Side-chain swaps in a minibinder against Protein NEN4-like

The target is Protein NEN4-like, from Pentapetalae.

Target sequence: METSTSGREGKAEIVFFDMETTVPNRGWKRFWVLEFGAIVVCPQKLVEIDSYSTLVRPKDLSVVSLKSGRCDGITRKVVANAPDFEDVADKIFSILNGRVWAGHNIRRFDCIRIKEAFAEIGKPAPQPAGMIDSLGVLTDKFGRRAGNMKMETLAAYFGLGQQKHRSLDDVRMNLEVLKHCATVLFLESSLPSALHGKWQLGSSTVMTRSRTNGKT

Starting binder: MKKYGITPEQYKEVKKILKKVVELIINEKILRLLLEIVEDKLKKNGFSKKDFKGIEKILDEVLKEKKVDNDFEDIDFDDDEMEFLSWLFDQ

Predicted starting complex, target first:
């Protein structure tokens, strides 16, 4: 009786995801996925309801640095024992397909990496129901108030601590950065109306214009 | 609230706004930081320090009520507020 699983509300769940990759060099021209991390977020309450992360072993381990100079700590030894992309592709497909995709700079980076990875194994890529790129949203609505649009800088600006540069930790931080931005914007739009009963900018403009124009 | 030049109607509206914010952001220290960021922006638009002291006092009341009333009613964002949050996330 209470077993209905129909999508009566019609709102797709949101998946925040992030990937750590290799960096292209003269010998190859693409990024290879080394880690995938995602959280599923309830669109009504903006809380995490599921999570998934995995390391990914590239087919050619020589593309991965032997040295521990990476911020994420992902070395050749660490990924050598990880599943390859084909081993995890069905799980990644199931978490991404049909959900709203969210992340930082995903339009220009992560979405492309997902398409490349599925094409390499000859499988159709998952399809988003919509997209939230926090880089674009924050650039448009928040600007450079925090200094720049890097996740590390935004997290520091909001007092969220240091970015750990691991996919799952980074997506959780991304959700919190967006929540903090939304809260600031909400307060900035709501408090002037509540406290003064007027459009603060409009009242200042009207009084300035009235003083300038009212005597001619 | 008269000490800060806040009318009963203003108090009610500010308190309503702050109750919604505390449901989204649980950490009090973070809430204080976010309000400081908002204060910096709004000072440029003619908001006084007295206004923000009033807002801070109302926040103190909201946080105190939340701690005492552990089973306070679930505050759902209404359709208009969810539209704003959805619009922000759909960009």
């Amino acid at each position: 009786m209470e077993t209905s699983t129909s999508g009566r509300e019609g709102k797709a769940e949101i998946v925040f995801f992030d990937m750590e990759t290799t960096v292209p060099n003269r010998g190859w021209k693409r990024f290879w996925v080394l880690e995938f991390g995602a959280i599923v977020v309830c669109p009504q309450k903006l809380v995490e309801i599921d999570s998934y992360s995995t390391l990914v072993r590239p087919k050619d381990l020589s593309v991965v640095s032997l040295k521990s100079g990476r911020c994420d700590g992902i070395t050749r030894k660490v990924v050598a024992n990880a599943p390859d992309f084909e081993d995890v592709a069905d799980k990644i497909f199931s978490i991404l397909n049909g959900r709203v995709w969210a992340g930082h700079n995903i339009r220009r980076f992560d979405c492309i990496r997902i398409k490349e990875a599925f094409a390499e194994i000859g499988k159709p890529a998952p399809q988003p129901a919509g997209m939230i790129d926090s880089l674009g949203v924050l650039t448009d609505k928040f600007g450079r108030r925090a200094g720049n649009m890097k996740m590390e800088t935004l997290a520091a600006y909001f007092g969220l601590g240091q970015q750990k540069h691991r996919s799952l930790d980074d997506v959780r931080m991304n959700l919190e950065v967006l929540k903090h931005c939304a809260t600031v914007l909400f307060l900035e739009s709501s408090l002037p109306s509540a406290l003064h009963g007027k459009w603060q900018l409009g009242s200042s403009t009207v009084m300035t214009r009235s003083r300038t124009n009212g005597k001619t | 609230m008269k000490k800060y030049g806040i009318t009963p109607e203003q108090y009610k509206e500010v308190k309503k706004i702050l109750k919604k914010v505390v449901e989204l952001i649980i950490n009090e220290k973070i809430l204080r930081l976010l309000l400081e960021i908002v204060e910096d922006k709004l000072k440029k638009n003619g908001f006084s320090k007295k206004d923000f002291k009033g807002i801070e006092k109302i926040l103190d009341e909201v946080l105190k009520e939340k701690k005492v009333d552990n089973d306070f009613e679930d505050i759902d964002f209404d359709d208009d507020e969810m539209e704003f949050l959805s619009w922000l996330f759909d960009q």

None of these binders has been made or tested, so all structures and binding effects are predictions.

The first trial combines L33R and I37K in the binder's second helix, where Leu33 touches the target's Phe158 and Ile37 its Tyr157 and Val184. The predicted effect is neutral. Arg33 barely reaches the target, while Lys37 lies against Tyr157 and Phe158 and hydrogen-bonds to the Tyr157 backbone, perhaps offsetting the lost packing. The starting design is kept.

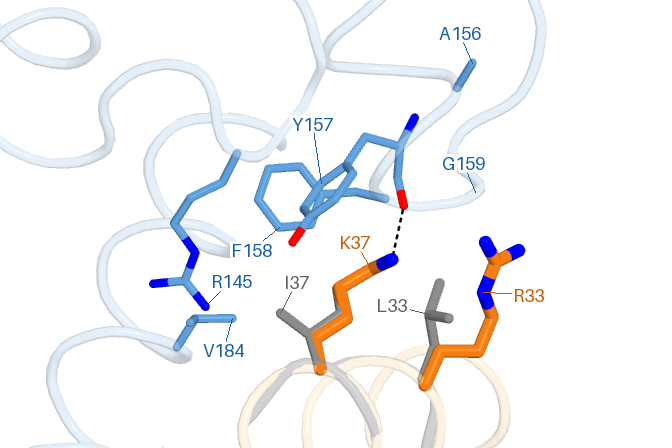
I37K and L33R near the target's Tyr157, Phe158 and Val184, with old side chains gray, new ones orange and target residues blue. Dashes in these pictures mark polar contacts in a single prediction; the text counts only contacts that most of the models share.

Trial 2 makes F47V and W87V. The binder's loop residue Phe47 covers the target's Leu191, Pro192, Leu195 and His196, and Trp87, in the fourth helix, meets its Lys141. The predicted effect is again neutral. Val47 retains Pro192 and Leu195, and Val87 only grazes Lys141, suggesting that neither ring is essential here.

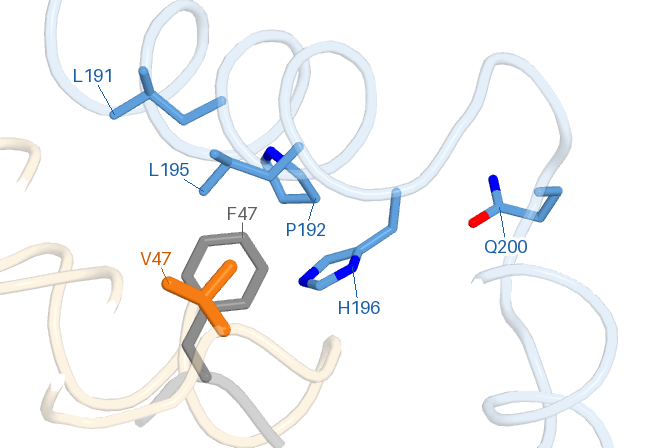
F47V beside the target's Leu191, Pro192, Leu195 and His196.

Trial 3 joins I6W, E13V, I17M and I30Y. Ile6 brushes the target's Leu195, Glu13 touches its Ala194, Ile17 its Phe186, Ser190 and Leu191, and Ile30 its His180. Together they are neutral in the prediction. Val13 and Met17 keep the same partners, Trp6 settles against Leu195, and Tyr30 adds the target's Gly159 and Leu160, so extra contact does not guarantee a gain.

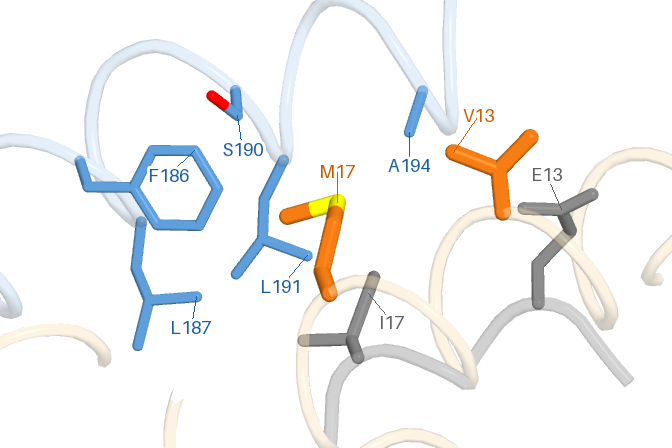
I17M and E13V facing the target's Phe186, Ser190, Leu191 and Ala194.

Trial 4 tries E13P, V21Q and N45Y. In the binder's first helix, Glu13 meets the target's Ala194 and Val21 its Thr183, Phe186 and Leu187; the binder's Asn45 has no steady partner. The predicted effect is strongly negative. No reliable binding arrangement emerges, but proline may disrupt the helix, and polar glutamine may suit that hydrophobic patch poorly.

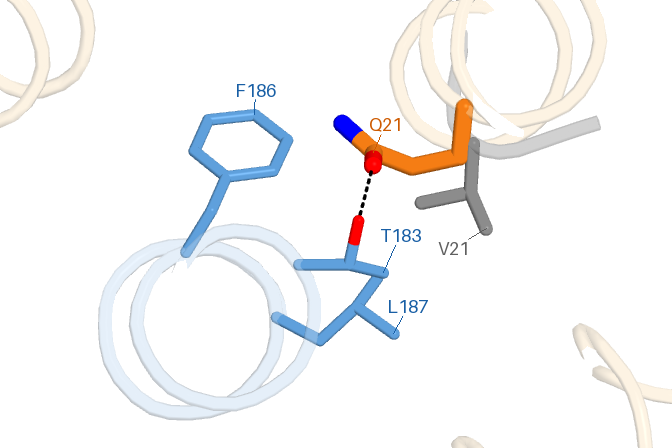
V21Q with the target's Thr183, Phe186 and Leu187.

In trial 5, L24I and F89L replace two neighbours of the target's Leu46. Leu24 also touches the target's Lys179, and Phe89 its Ile132 and Leu178. The pair has a neutral predicted effect. Ile24 keeps only Lys179 and Leu89 scarcely reaches Ile132, so the lost contacts probably contribute little.

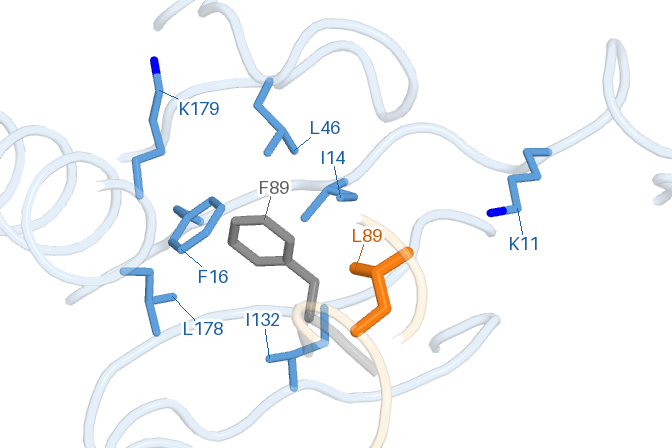
F89L near the target's Leu46, Ile132 and Leu178.

Trial 6 makes I17S and I30S. Ile17 lies against the target's Phe186, Ser190 and Leu191, and Ile30 against its His180. The predicted effect is positive. Ser17 still touches Phe186 and now hydrogen-bonds to Ser190, while Ser30 keeps His180. Pairing two hydroxyls may help, though neither swap is tested alone. Both carry forward into the best design so far.

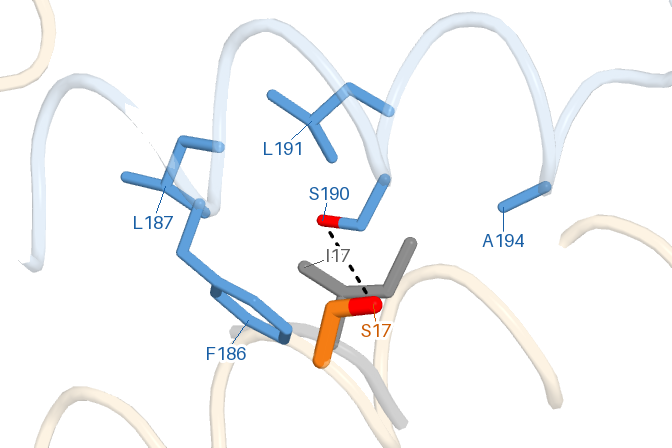
I17S beside the target's Phe186, Ser190 and Leu191.

Trial 7 combines I6T, F47Y, D51E and F89Q. In this design Ile6 grazes the target's Leu195, Phe47 touches its Pro192, Leu195 and Trp199, Asp51 forms a salt bridge with its Lys198, and Phe89 meets its Ile14, Leu46 and Ile132. The predicted effect comes out neutral. Thr6 stays marginal, Tyr47 loses Pro192, Glu51 loses the bridge, and Gln89 rests on the target's Lys11 and Ile14. These outlying positions seem tolerant.

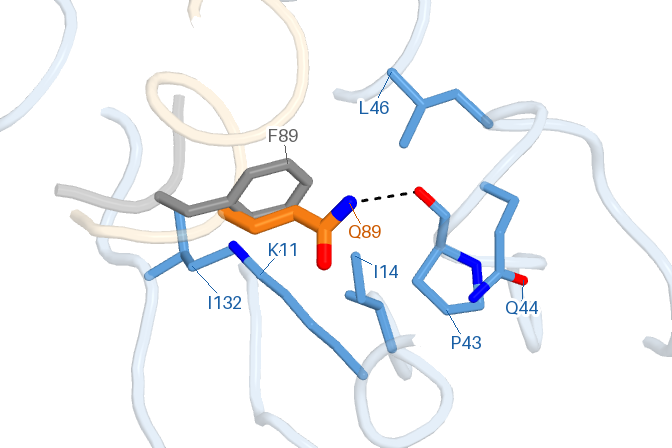
F89Q among the target's Lys11, Ile14, Leu46 and Ile132.

Trial 8 brings E13F, S30Y, G46F and D76Q. Glu13 touches the target's Ala194 and Ser30 its His180; the binder's Gly46 skims the target's Trp199, and Asp76 pairs with the target's Lys45. Here the predicted effect is strongly negative. All three rings gain contacts, but both that salt bridge and the hydrogen bond from Ser17 to the target's Ser190 disappear. Phe13, now touching Ser190, may crowd that bond. Tyr30 was tolerated earlier, making it a weaker suspect.

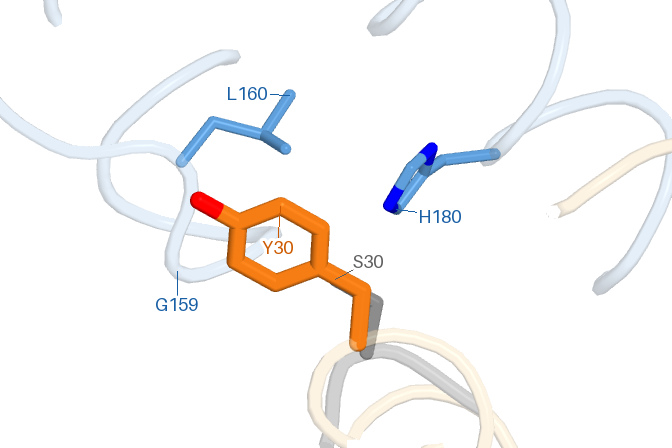
S30Y near the target's Gly159, Leu160 and His180.

Trial 9 pairs S30A with I55L. Ser30 touches the target's His180, and Ile55, in the third helix, its Leu191. The predicted effect is negative, and large. Both new residues keep those partners, yet the binder shifts and loses contacts with the target's Phe158, Leu185 and Phe186. The local contacts do not explain why.

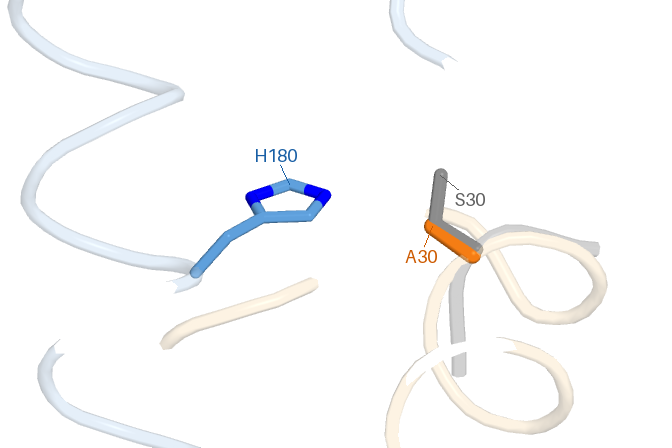
S30A beside the target's His180.

Trial 10 makes I25S, S48M and W87D. Ile25, in a loop, rests on the target's Lys179, His180 and Thr183, Ser48 has no steady partner, and Trp87 touches the target's Lys141 and Leu185. The combination has a negative predicted effect. Ser25 barely reaches Lys179, and Met48 and Asp87 hold no lasting contact. Since valine at 87 was tolerated, lost packing at 25 or the new charge at 87 seems the likelier cause.

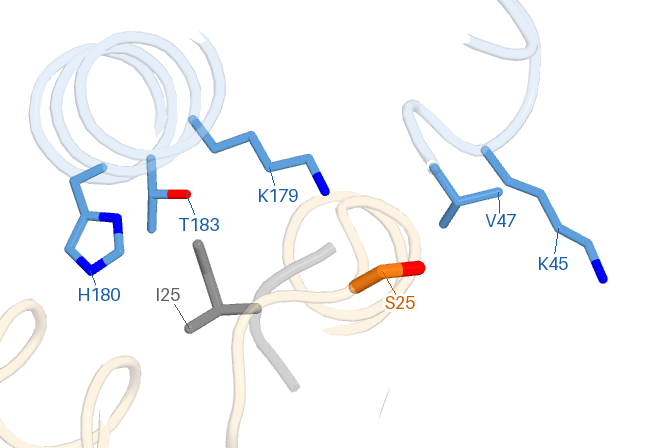
I25S facing the target's Lys179, His180 and Thr183.

Trial 11 combines E13A, L18F, E83S and F84L. Glu13 meets the target's Ala194, Leu18 just reaches its Leu187, Phe84 touches its Ala182 and Phe186, and Glu83 has no steady partner. The predicted effect is positive. Phe18 now sits against Leu187, Ala13 and Leu84 retain Ala194 and Phe186 respectively, and Ser83 stays free. Fuller hydrophobic packing at 18 is one plausible reason. All four swaps enter the best design so far.

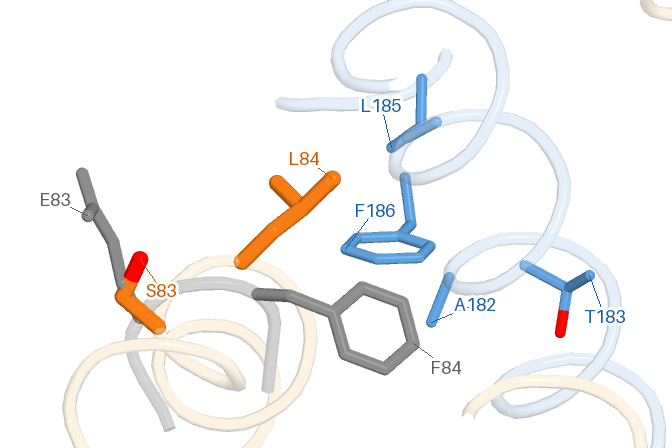
F84L and E83S near the target's Ala182 and Phe186.

Trial 12 tries V14H, I37V and L85P. The binder's Val14 touches the target's Leu191 and Leu195, Ile37 its Tyr157 and Val184, and Leu85 its Ala182. A strongly negative effect is predicted. The new residues keep those partners, but Leu84 and Leu88 lose the target's Phe186 and Lys141. Proline may distort the fourth helix, and polar histidine may fit poorly against two leucines.

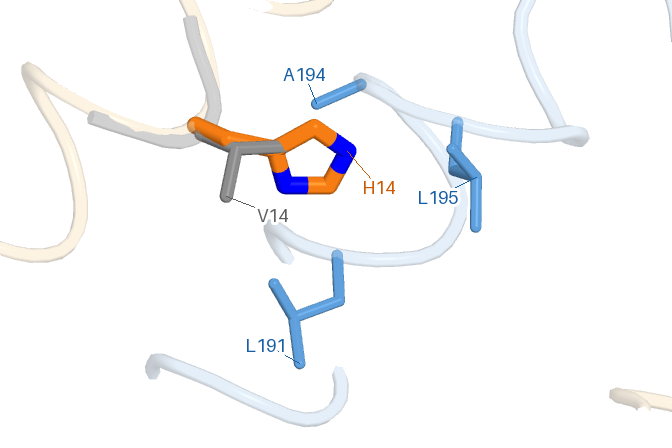
V14H against the target's Leu191, Ala194 and Leu195.

Trial 13 makes L24I, F77M and L84A. Leu24 touches the target's Leu46 and Lys179, Leu84 its Phe186, and Phe77 nothing steadily. The predicted effect is neutral. Ile24 again gives up Leu46, Met77 stays free, and Ala84 still reaches Phe186, so position 84 apparently needs little bulk.

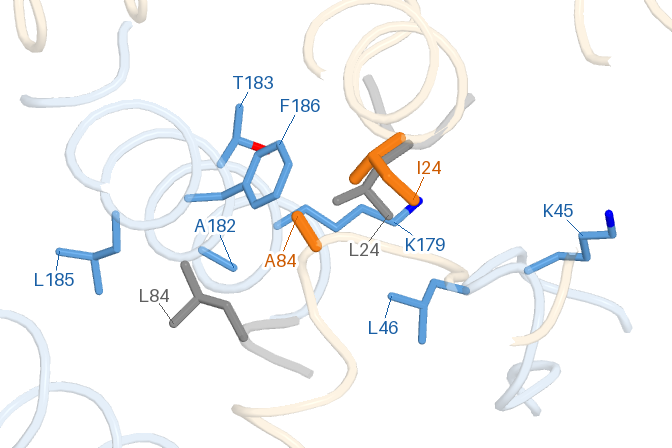
L24I and L84A with the target's Leu46, Lys179 and Phe186.

Trial 14 joins L24Y, K41R and M82F. Leu24 lies on the target's Leu46 and Lys179, Lys41 touches its Glu188 close to the like-charged Arg145, and Met82 has no steady partner. For this set the predicted effect is positive. Tyr24 lies along the target's Lys45 and Leu46, hydrogen-bonds to the backbone of its Gln44, and bonds to Lys179 through its own backbone. Arg41 touches both Arg145 and Glu188, and Phe82 reaches the target's Phe186. Each may contribute, and all three pass into the best design so far.

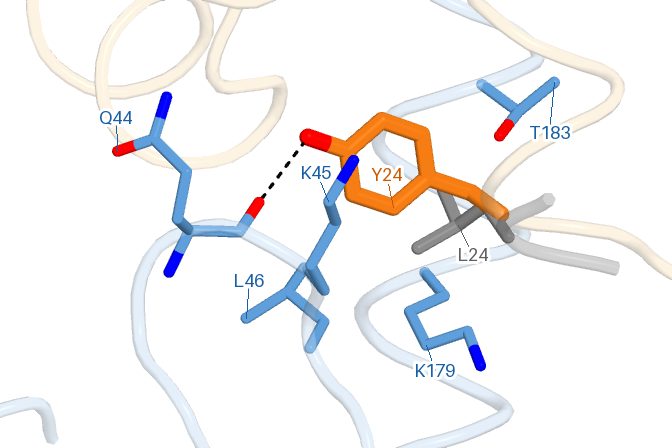
L24Y beside the target's Gln44, Lys45, Leu46 and Lys179.

Trial 15 makes F82S, S83E and L84P. Phe82 touches the target's Phe186, Ser83 brushes its Pro43 and Gln44, and Leu84 meets its Ala182, Thr183 and Phe186. The predicted effect is negative. The binder shifts, Ser82 and Glu83 only skim Phe186, Pro84 keeps Phe186 alone, and Tyr24 loses its bond to Gln44. The missing ring and proline's rigid backbone could both be responsible.

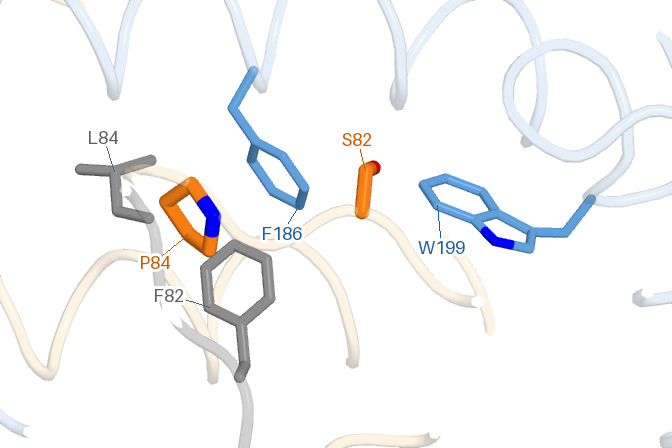
L84P and F82S near the target's Phe186 and Trp199, with the old binder laid onto the new pose.

Trial 16 pairs R41A with F82H. Arg41 touches the target's Arg145 and Glu188, and Phe82 its Phe186. This predicted effect is negative too. Ala41 hardly reaches either partner, and His82 has no stable contact. The lost packing seems to outweigh any relief of charge repulsion, though the two swaps cannot be separated.

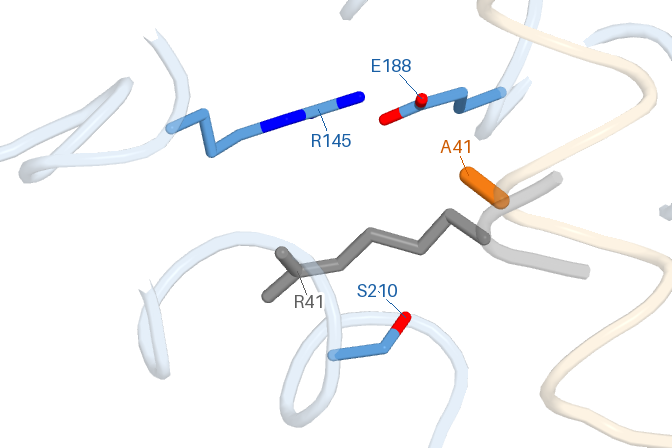
R41A near the target's Arg145 and Glu188.

Trial 17 combines Y24F, L35T, I37R and F47V. Tyr24 bonds to the target's Gln44, Leu35 grazes its Leu191, Ile37 touches its Tyr157, Phe158 and Val184, and Phe47 its Pro192 and Leu195. The prediction shows a negative effect. Phe24 keeps its packing but lacks the hydroxyl for Gln44, and Thr35 remains marginal. Arg37 bonds to the Tyr157 backbone but loses Phe158 and Val184, while Val47 keeps only Leu195. Several small losses may add up.

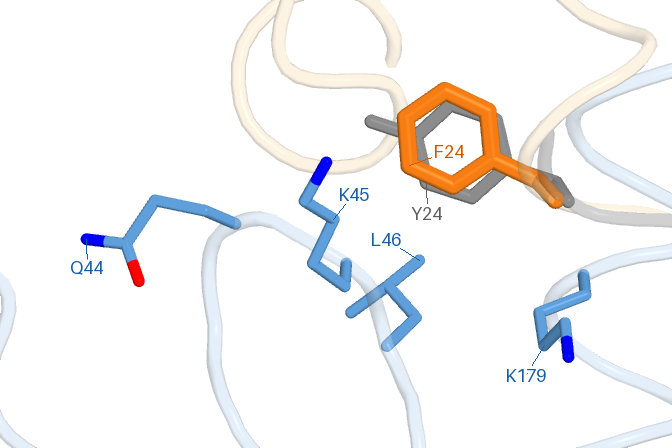
Y24F beside the target's Gln44, Lys45, Leu46 and Lys179.

Trial 18 makes F47V and E81Y. Phe47 rests on the target's Pro192 and Leu195, and Glu81 barely meets its Gln44. The predicted effect is negative. Both new residues keep those contacts, but the binder shifts, and its Val14, Lys20 and Arg41 lose the target's Leu195, Phe186 and Arg145 respectively. Val47 was tolerated in the starting design, so the cause is unclear.

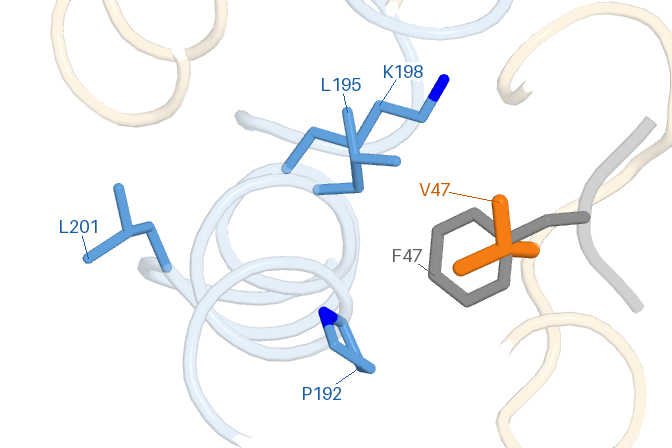
F47V near the target's Pro192 and Leu195.

The best design overall comes from trial 14 and carries E13A, I17S, L18F, L24Y, I30S, K41R, M82F, E83S and F84L. Its interface is modelled with confidence, and its predicted binding is far better than that of the starting design.

Final binder: MKKYGITPEQYKAVKKSFKKVVEYIINEKSLRLLLEIVEDRLKKNGFSKKDFKGIEKILDEVLKEKKVDNDFEDIDFDDDEFSLLSWLFDQ

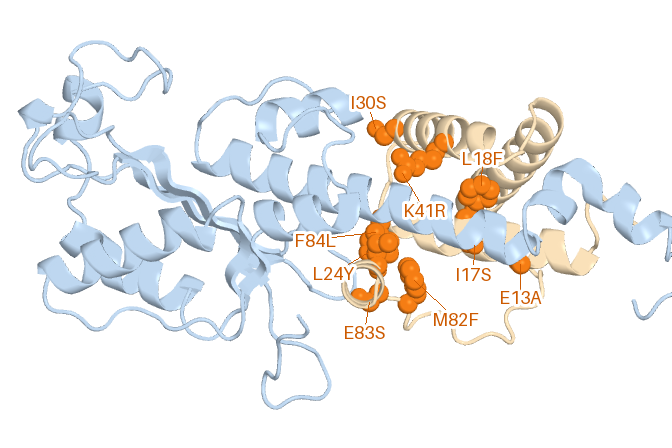
The whole final complex, with the target pale blue, the binder pale orange and side chains that differ from the start as orange spheres.

The predictions favor a binder that covers the target's helical stretch from Lys179 to Leu195, and its nearby Tyr157 and Phe158, with mostly hydrophobic side chains. Binder residues Val14, Phe18, Val21, Ile25, Leu34, Ile37 and Val38 supply much of that cover, with Phe82 and a nonpolar residue at 84 against the target's Phe186. The favored polar contacts are a serine at 17 for the target's Ser190, a tyrosine at 24 for its Gln44 backbone, and an arginine at 41 beside its Glu188. These preferences are inferred from grouped swaps. Binder positions 6, 33 and 89 appear more forgiving.

The predictions argue against proline in the binder's helices, polar residues at 14, 21, 25 or 82, and an acid at 87. They also favor keeping Ser30 and Ile55 together, and give little support to adding rings at the edges merely to gain contact.